The target is a RelE/ParE family toxin from a type II toxin-antitoxin system of Gammaproteobacteria, or possibly one domain of it. The site is a largely helical face, mixing hydrophobic and charged side chains, together with an adjoining strand.

Target sequence: MATLILHPEAEDDLERIWRLDRWAASRLIALLEEFEGNEGLLDRLSQNFFHREPPGQFDVQYWIEVRDTGRNVFRLKVWDANDQLLPYRVIYAYKPIEDEYHILAIAPREWDYDLEHKLSKRILQAYDEL

Starting 93-residue minibinder: SVDEILEEMAEILEILINVVDRFVRRRNSGGSSSDSNFGRRIKKLLKKAVEEFRAVLEFLKNSSSPSEETEEKIEIIEERLEELEEKLKELDQ

Predicted structure:
Amino acid sequence: MATLILHPEAEDDLERIWRLDRWAASRLIALLEEFEGNEGLLDRLSQNFFHREPPGQFDVQYWIEVRDTGRNVFRLKVWDANDQLLPYRVIYAYKPIEDEYHILAIAPREWDYDLEHKLSKRILQAYDEL
Amino acid sequence: SVDEILEEMAEILEILINVVDRFVRRRNSGGSSSDSNFGRRIKKLLKKAVEEFRAVLEFLKNSSSPSEETEEKIEIIEERLEELEEKLKELDQ
Repeated sequence: MATLILHPEAEDDLERIWRLDRWAASRLIALLEEFEGNEGLLDRLSQNFFHREPPGQFDVQYWIEVRDTGRNVFRLKVWDANDQLLPYRVIYAYKPIEDEYHILAIAPREWDYDLEHKLSKRILQAYDEL
Repeated sequence: SVDEILEEMAEILEILINVVDRFVRRRNSGGSSSDSNFGRRIKKLLKKAVEEFRAVLEFLKNSSSPSEETEEKIEIIEERLEELEEKLKELDQ
């Protein structure tokens, strides 16, 4: 059975977003809980996939530059009920042997997957400590 | 504005109540998802959100004399917040 795990640093990210943008934080929490409660939906997170049905629209893509280093890391885009793309990205690792999804960060879109950014270094360090 | 804040709080509370309802239903069906890493961390965040909403609500209740319509919205938010608090307590049992 697949497991969804929230990294402490990603929990801190959610707390930060809650203070800046409660609306986005609440929708992110709701969607992440939907993944936790629905193994079929959670299984969609292990490969590139664009989901357009309830409980909400989301798009899963590999983080290619990181995958090329041997790390199984994904980026998740989430839309709200008004078809507006949330300005945050959920970054997670999939551990296939353990069948575990580790949410490593919830990043503002302005970070734009920049490998030189402090947040990218944080994410990779968190991954390497799994 | 105050009315916009209250309307946003009501919508967010509905979302959070639904999240907690799903946790409660899974626990009642014999699951242990609320005791998982994810469940514990989300519950912690929800409890902090409740504390913040209660503080905002108390501030609004103690500020200038709100209209009757605004007072009614405050009462509705109070009821929804109490509902969320009760459901969160249920998860701790």

The site runs from target L4 to G37, and the binder meets it with helix 1, helix 2 and the loop between them. All structures and binding outcomes here are computed, not measured. Each mutant is made from, and compared with, the template, meaning the best design so far. Substitutions always refer to the binder.

The first mutant is I12V+I15V, in helix 1, where I12 rests against target W18, R22 and W23, and I15 against target S26. This variant is predicted to bind about as well as the template, which stays. Both valines keep those partners, suggesting that each position can spare a methyl group.

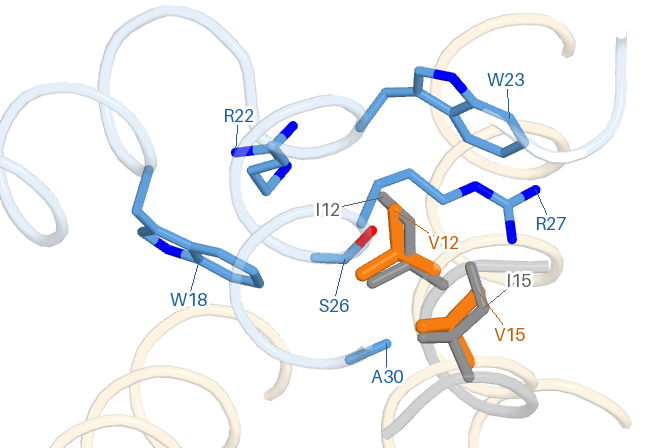
I12V+I15V near target W18, R22, W23 and S26, with old side chains in gray, new ones in orange and target residues in blue. Dashes in these pictures mark polar contacts in a single prediction; the text goes by what most predictions agree on, which may be fewer bonds.

V19Y+R22E changes the middle of helix 1. Binder V19 touches target I29, A30 and E33, while binder R22 forms salt bridges with target E33 and E34 and hydrogen-bonds to the A30 backbone. The pair appears highly detrimental to predicted binding. Y19 reaches only target E33, which E22 merely grazes. The ring may be too large, and the new acid is probably repelled by the target's glutamates.

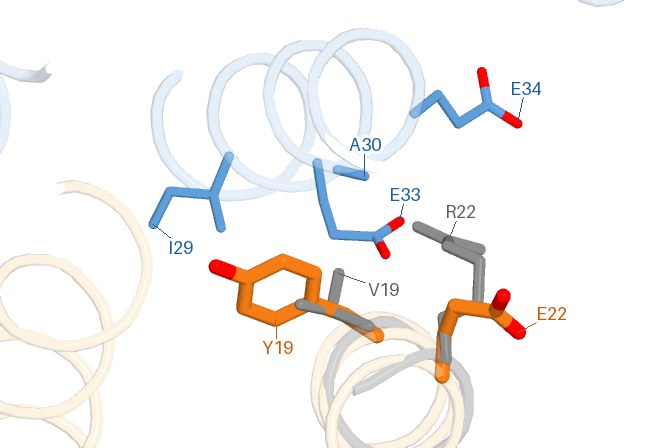
V19Y+R22E beside target I29, A30, E33 and E34.

In E8Q+F38M, binder E8 skims target W23, and F38, early in helix 2, lies against target L4, L32, E33 and E36. This form of the binder is expected to grip about as tightly as the template, which is retained. Q8 stays peripheral, and M38 trades target E33 for L6, so an aromatic ring seems unnecessary there.

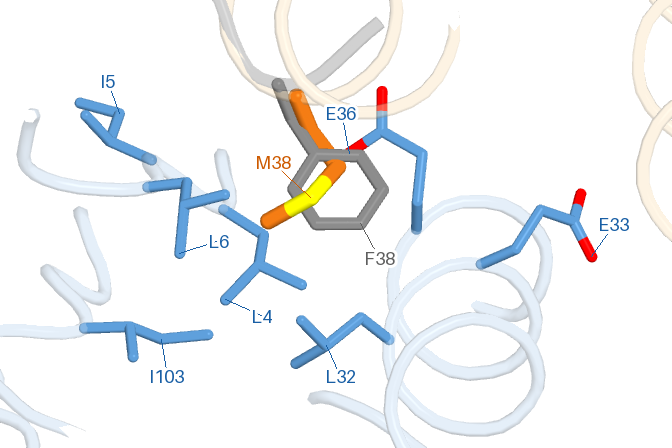
F38M among target L4, L6, L32, E33 and E36.

I15L+R22Y replaces the isoleucine over target S26 and the arginine paired with target E33 and E34. The model output is impaired binding. L15 shifts to target W23, while Y22 touches target E33 and G37 and hydrogen-bonds to E36. Binder R26 switches its salt bridge from target E33 to E36, and binder S36 loses its hydrogen bond there. Either substitution could be responsible.

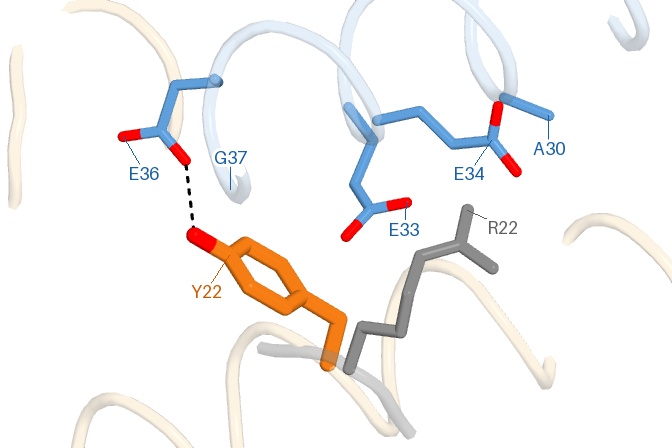
R22Y near target A30, E33, E34, E36 and G37.

I12F+L16V alters two helix 1 residues that both touch target W18. Modelled with the target, it is seemingly a much weaker binder. F12 holds target R22 and W23 but leaves W18, V16 makes no lasting contact, and binder E52 and F53 lose target R22. The larger ring may disturb the fit of both helices around the tryptophan.

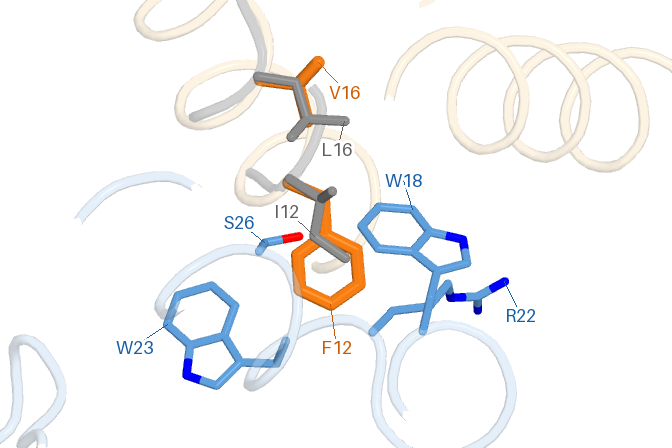
I12F+L16V facing target W18, R22, W23 and S26.

R22P+R26A removes the helix 1 arginines that pair with target E33, of which R22 also reaches target A30 and E34, and R26 target G37. The variant probably binds about equally in the model, and the template stays. P22 touches only target E33, and A26 nothing consistently. These salt bridges therefore seem dispensable, perhaps because water competes for them, so earlier losses likely owe more to what was introduced.

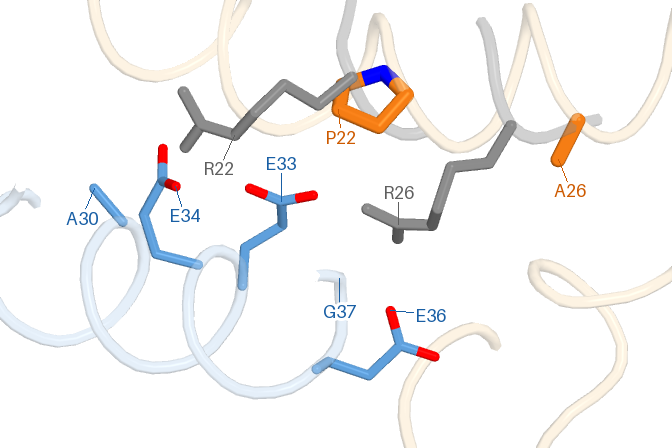
R22P+R26A opposite target A30, E33, E34 and G37.

F38A+K44R changes the helix 2 ring lying against target L4, L32, E33 and E36, and the lysine paired with target E11. It appears beneficial to predicted binding and becomes the template. A38 touches only target L4, and R44 keeps the salt bridge. Binder I42 moves from target I29 to L32 and E33, while binder L45 picks up I29. Less bulk may let the helix settle more snugly, although the arginine could also contribute.

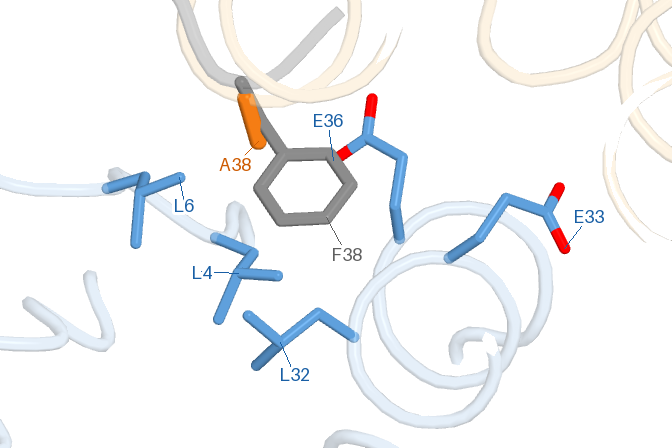
F38A beside target L4, L6, L32, E33 and E36.

In S36A+E52M, the loop serine hydrogen-bonds to target E36, and E52 in helix 2 hydrogen-bonds to target W18 and pairs with target R22. This form is predicted to grip far less tightly. A36 only brushes its former partner, and M52 keeps just a nonpolar contact with W18. Neither can replace the lost polar bonds, which plausibly explains the drop.

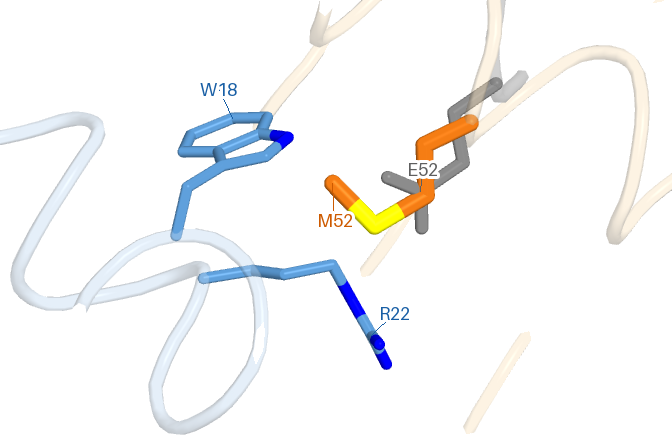
E52M next to target W18 and R22.

V19A+R44Q changes the valine touching target A30 and E33 and the arginine paired with target E11. The model output is severely impaired binding. A19 reaches only target A30, Q44 has no stable partner, and binder R22 and R26 lose their salt bridges to target E33. A gap under helix 1, the missing charge on helix 2, or both may be to blame.

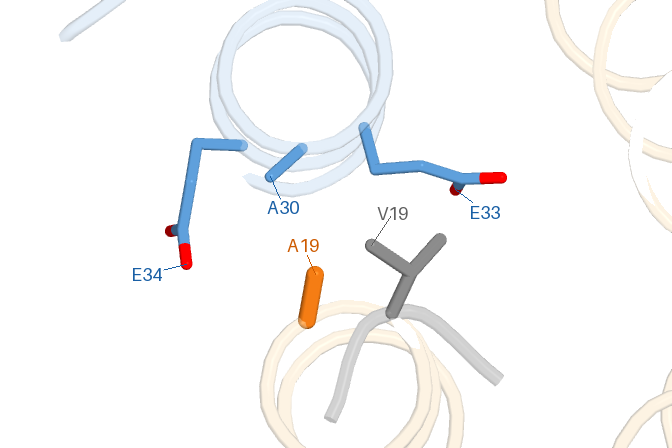
V19A near target A30, E33 and E34.

R22M+A38F replaces the arginine at target A30, E33 and E34 and restores the ring where alanine touches target L4. In the modelled complex it is seemingly a weaker binder. M22 stays beside both glutamates without polar bonds. F38 regains its old contacts, and binder I42 retreats from target L32 to I29. That reversal fits a preference for a small residue at 38, though R22M is not ruled out.

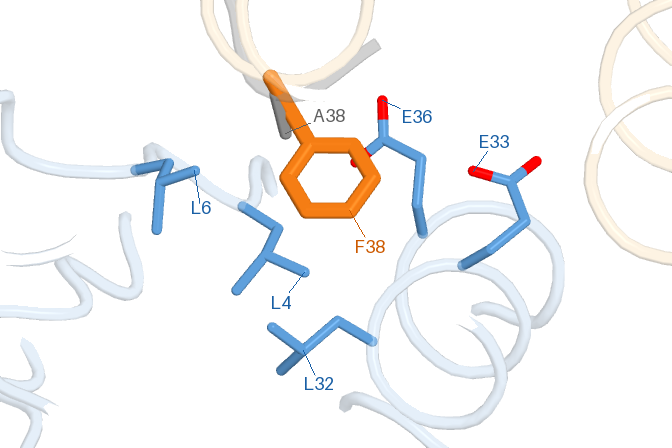
A38F among target L4, L6, L32, E33 and E36.

I15V+L16A shortens the helix 1 residue over target S26 and its neighbor, which in this template only skims target W18 and S26. The variant probably binds worse, by prediction. V15 makes glancing contacts with target S26, R27 and A30, and A16 loses touch. Since I15V was tolerated earlier, the loss of bulk at 16 is the likelier cause.

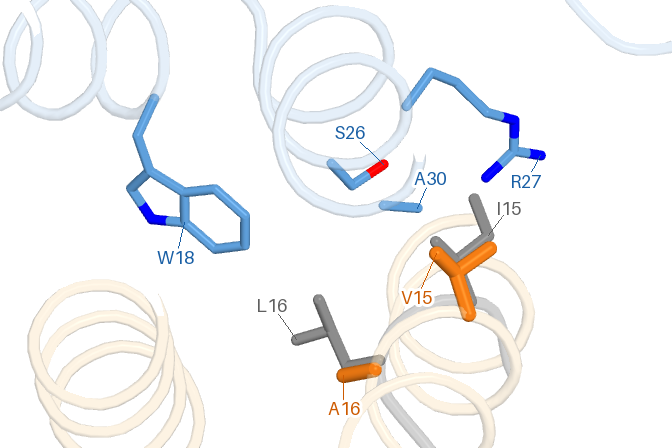
I15V+L16A facing target W18, S26, R27 and A30.

L45K+K48R targets helix 2, where L45 lies against target E11, L14, E15 and I29, and K48 pairs with target E15. It appears detrimental to computed binding. K45 takes over that salt bridge and touches target W18 and I29 but leaves E11 and L14, while R48 finds no regular partner. A charge is probably a poor exchange for leucine in this partly hydrophobic spot.

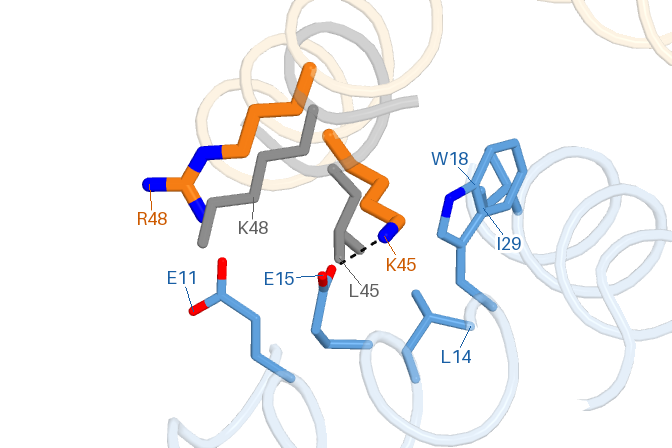
L45K+K48R near target E11, L14, E15, W18 and I29.

I12L+R26P changes the isoleucine against target W18, R22 and W23 and the arginine at target E33 and G37. This form is expected to grip much less tightly. L12 misses target W18, as phenylalanine did, and P26 makes no lasting contact. Alanine at 26 was tolerated alongside R22P, so the shape of leucine or a proline distortion of helix 1 is a likelier cause than the lost charge.

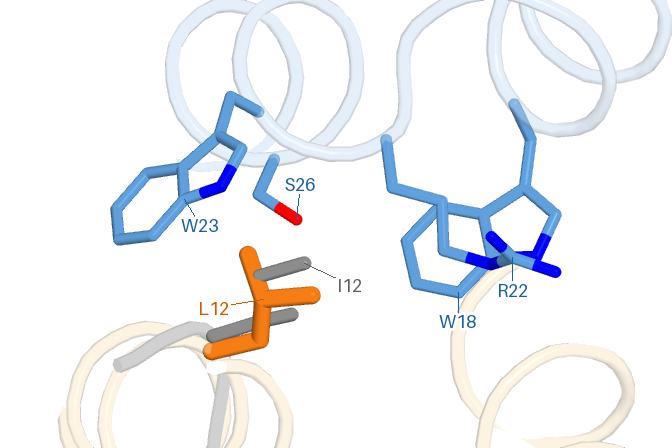
I12L beside target W18, R22, W23 and S26.

In N37T+E52M, the asparagine at the start of helix 2 touches target I5 and hydrogen-bonds to the L6 backbone, while binder E52 bonds to target W18 and R22. The model output is greatly impaired binding. T37 comes away from the strand, and M52 again only leans on W18. A second large loss with E52M suggests that the glutamate matters, though it is never changed alone.

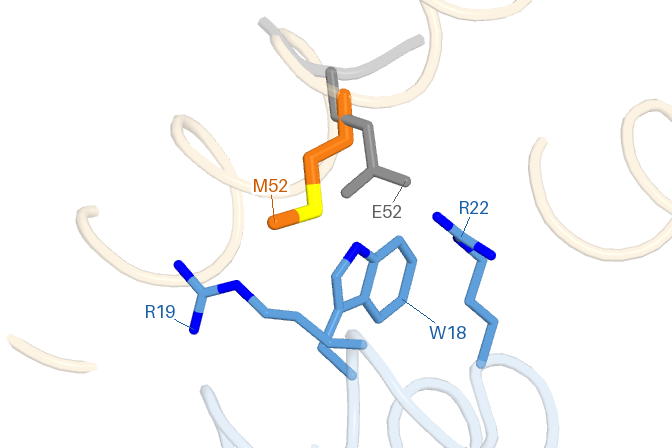
E52M near target W18, R19 and R22.

I15T+L46Y replaces the isoleucine over target S26 and a helix 2 leucine that grazes target I29. When modelled, it is seemingly a far weaker binder. The prediction settles on no reliable arrangement of the complex, so contacts cannot explain the result. Threonine adds polarity and tyrosine adds bulk, and either might upset the packing.

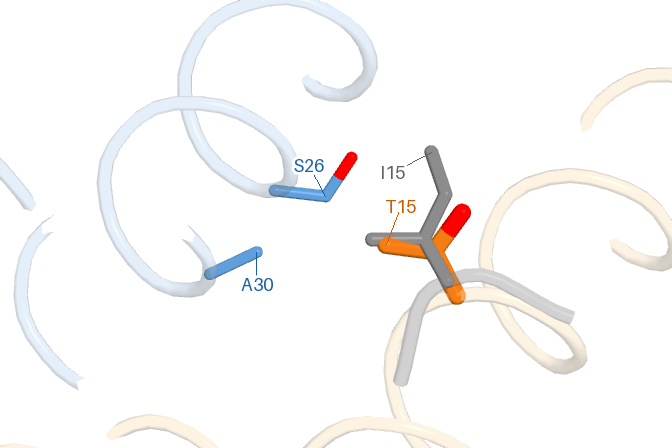
I15T with target S26 and A30.

A38L+A49K enlarges the helix 2 alanines that touch target L4 and W18, respectively. The variant probably binds far worse in the model. L38 reaches target L4, L6, L32 and E36, but binder I42 loses target L32 and E33. K49 still touches target W18 and brings its charge close to target R19. Crowding and repulsion may both contribute.

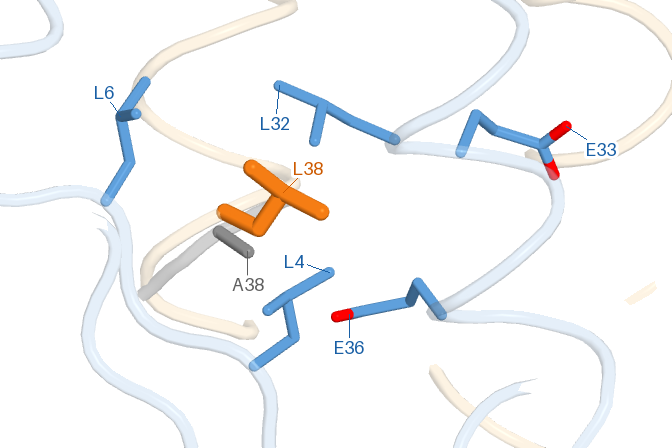
A38L among target L4, L6, L32, E33 and E36.

E8L+K48F replaces the glutamate now resting on target W23 and the lysine paired with target E15. It appears inconsequential for predicted binding, and the template is unchanged. L8 stays on W23, F48 spreads over target E15, W18 and R19, and binder E52 gains a salt bridge to R19. These contacts may offset the lost lysine pairing.

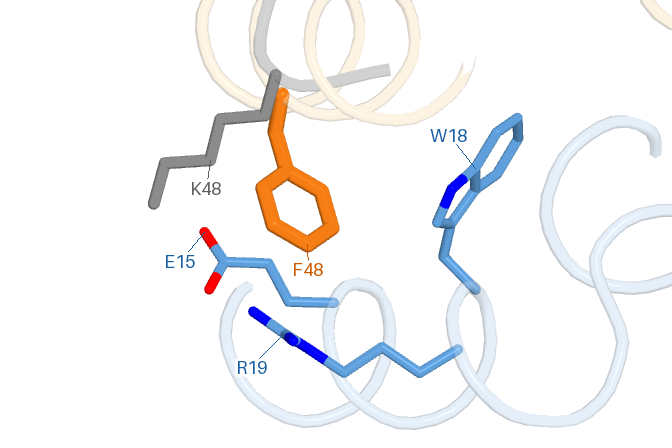
K48F next to target E15, W18 and R19.

E8V+I12W changes two helix 1 residues on target W23, with I12 also touching target W18 and R22. This form is predicted to grip far less tightly. V8 only brushes W23, and both W12 and binder F53 are left out of contact with target W18. Position 8 has accepted other substitutions, so the oversized tryptophan is the main suspect.

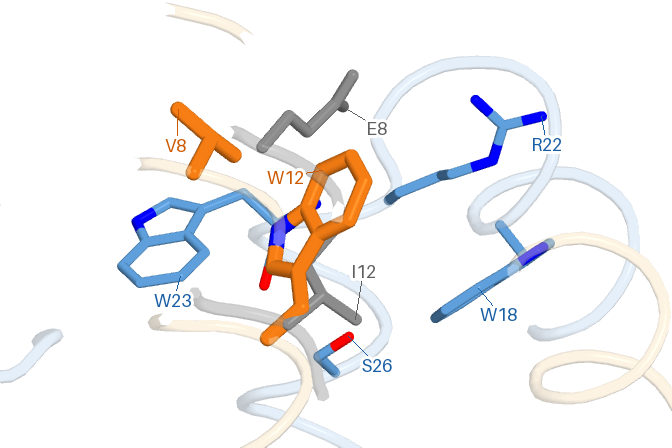
E8V+I12W facing target W18, R22, W23 and S26.

L16I+F23M alters the helix 1 leucine skimming target W18 and S26 and the phenylalanine against target E33. The model output is improved binding, and the mutant becomes the template. I16 grazes W18 and M23 keeps E33, while binder L46 gains target I29 and binder E52 adds a salt bridge to target R19. The direct contacts explain little; a small adjustment of the helices may underlie the gain.

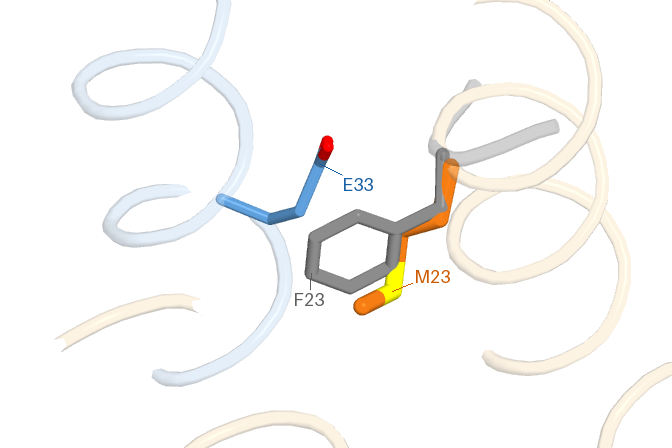
F23M beside target E33.

The best design overall carries L16I+F23M+F38A+K44R. It is predicted to bind better than the starting design, with a confidently modelled interface.

Final sequence: SVDEILEEMAEILEIIINVVDRMVRRRNSGGSSSDSNAGRRIKRLLKKAVEEFRAVLEFLKNSSSPSEETEEKIEIIEERLEELEEKLKELDQ

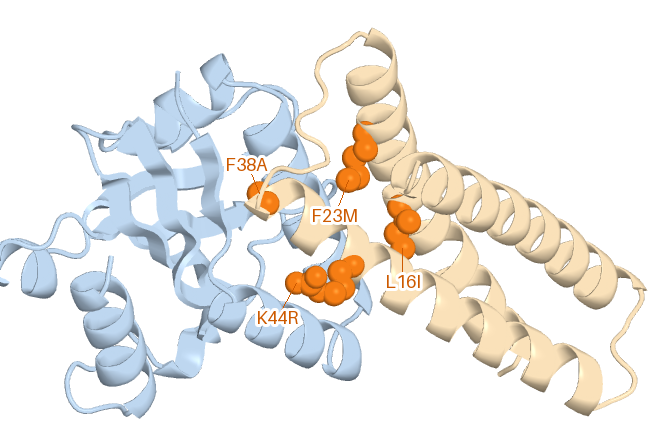
The final complex, with the target in pale blue, the binder in pale orange and the side chains that differ from the start as orange spheres.

The predictions favor a close fit around target W18, with the caveat that substitutions were always tested in pairs. That means isoleucine or valine at binder position 12, alanine at 49 and glutamate at 52, where it can bond to target W18, R19 and R22. Helix 1 does best with isoleucine or valine at 15, isoleucine or leucine at 16 and valine at 19, and the best design has methionine at 23. Helix 2 is favored with asparagine at 37 against the strand, alanine at 38, leucine at 45 over target L14 and I29, and a positive charge at 44 for target E11.

Binder positions 8 and 48 look permissive, and the arginines at 22 and 26 can be lost together. The predictions argue against leucine or aromatic rings at 12, tyrosine at 19 or 46, threonine at 15, proline at 26, renewed bulk at 38 and lysine at 45. They also disfavor placing an acid opposite target E33 and E34, or a base beside target R19.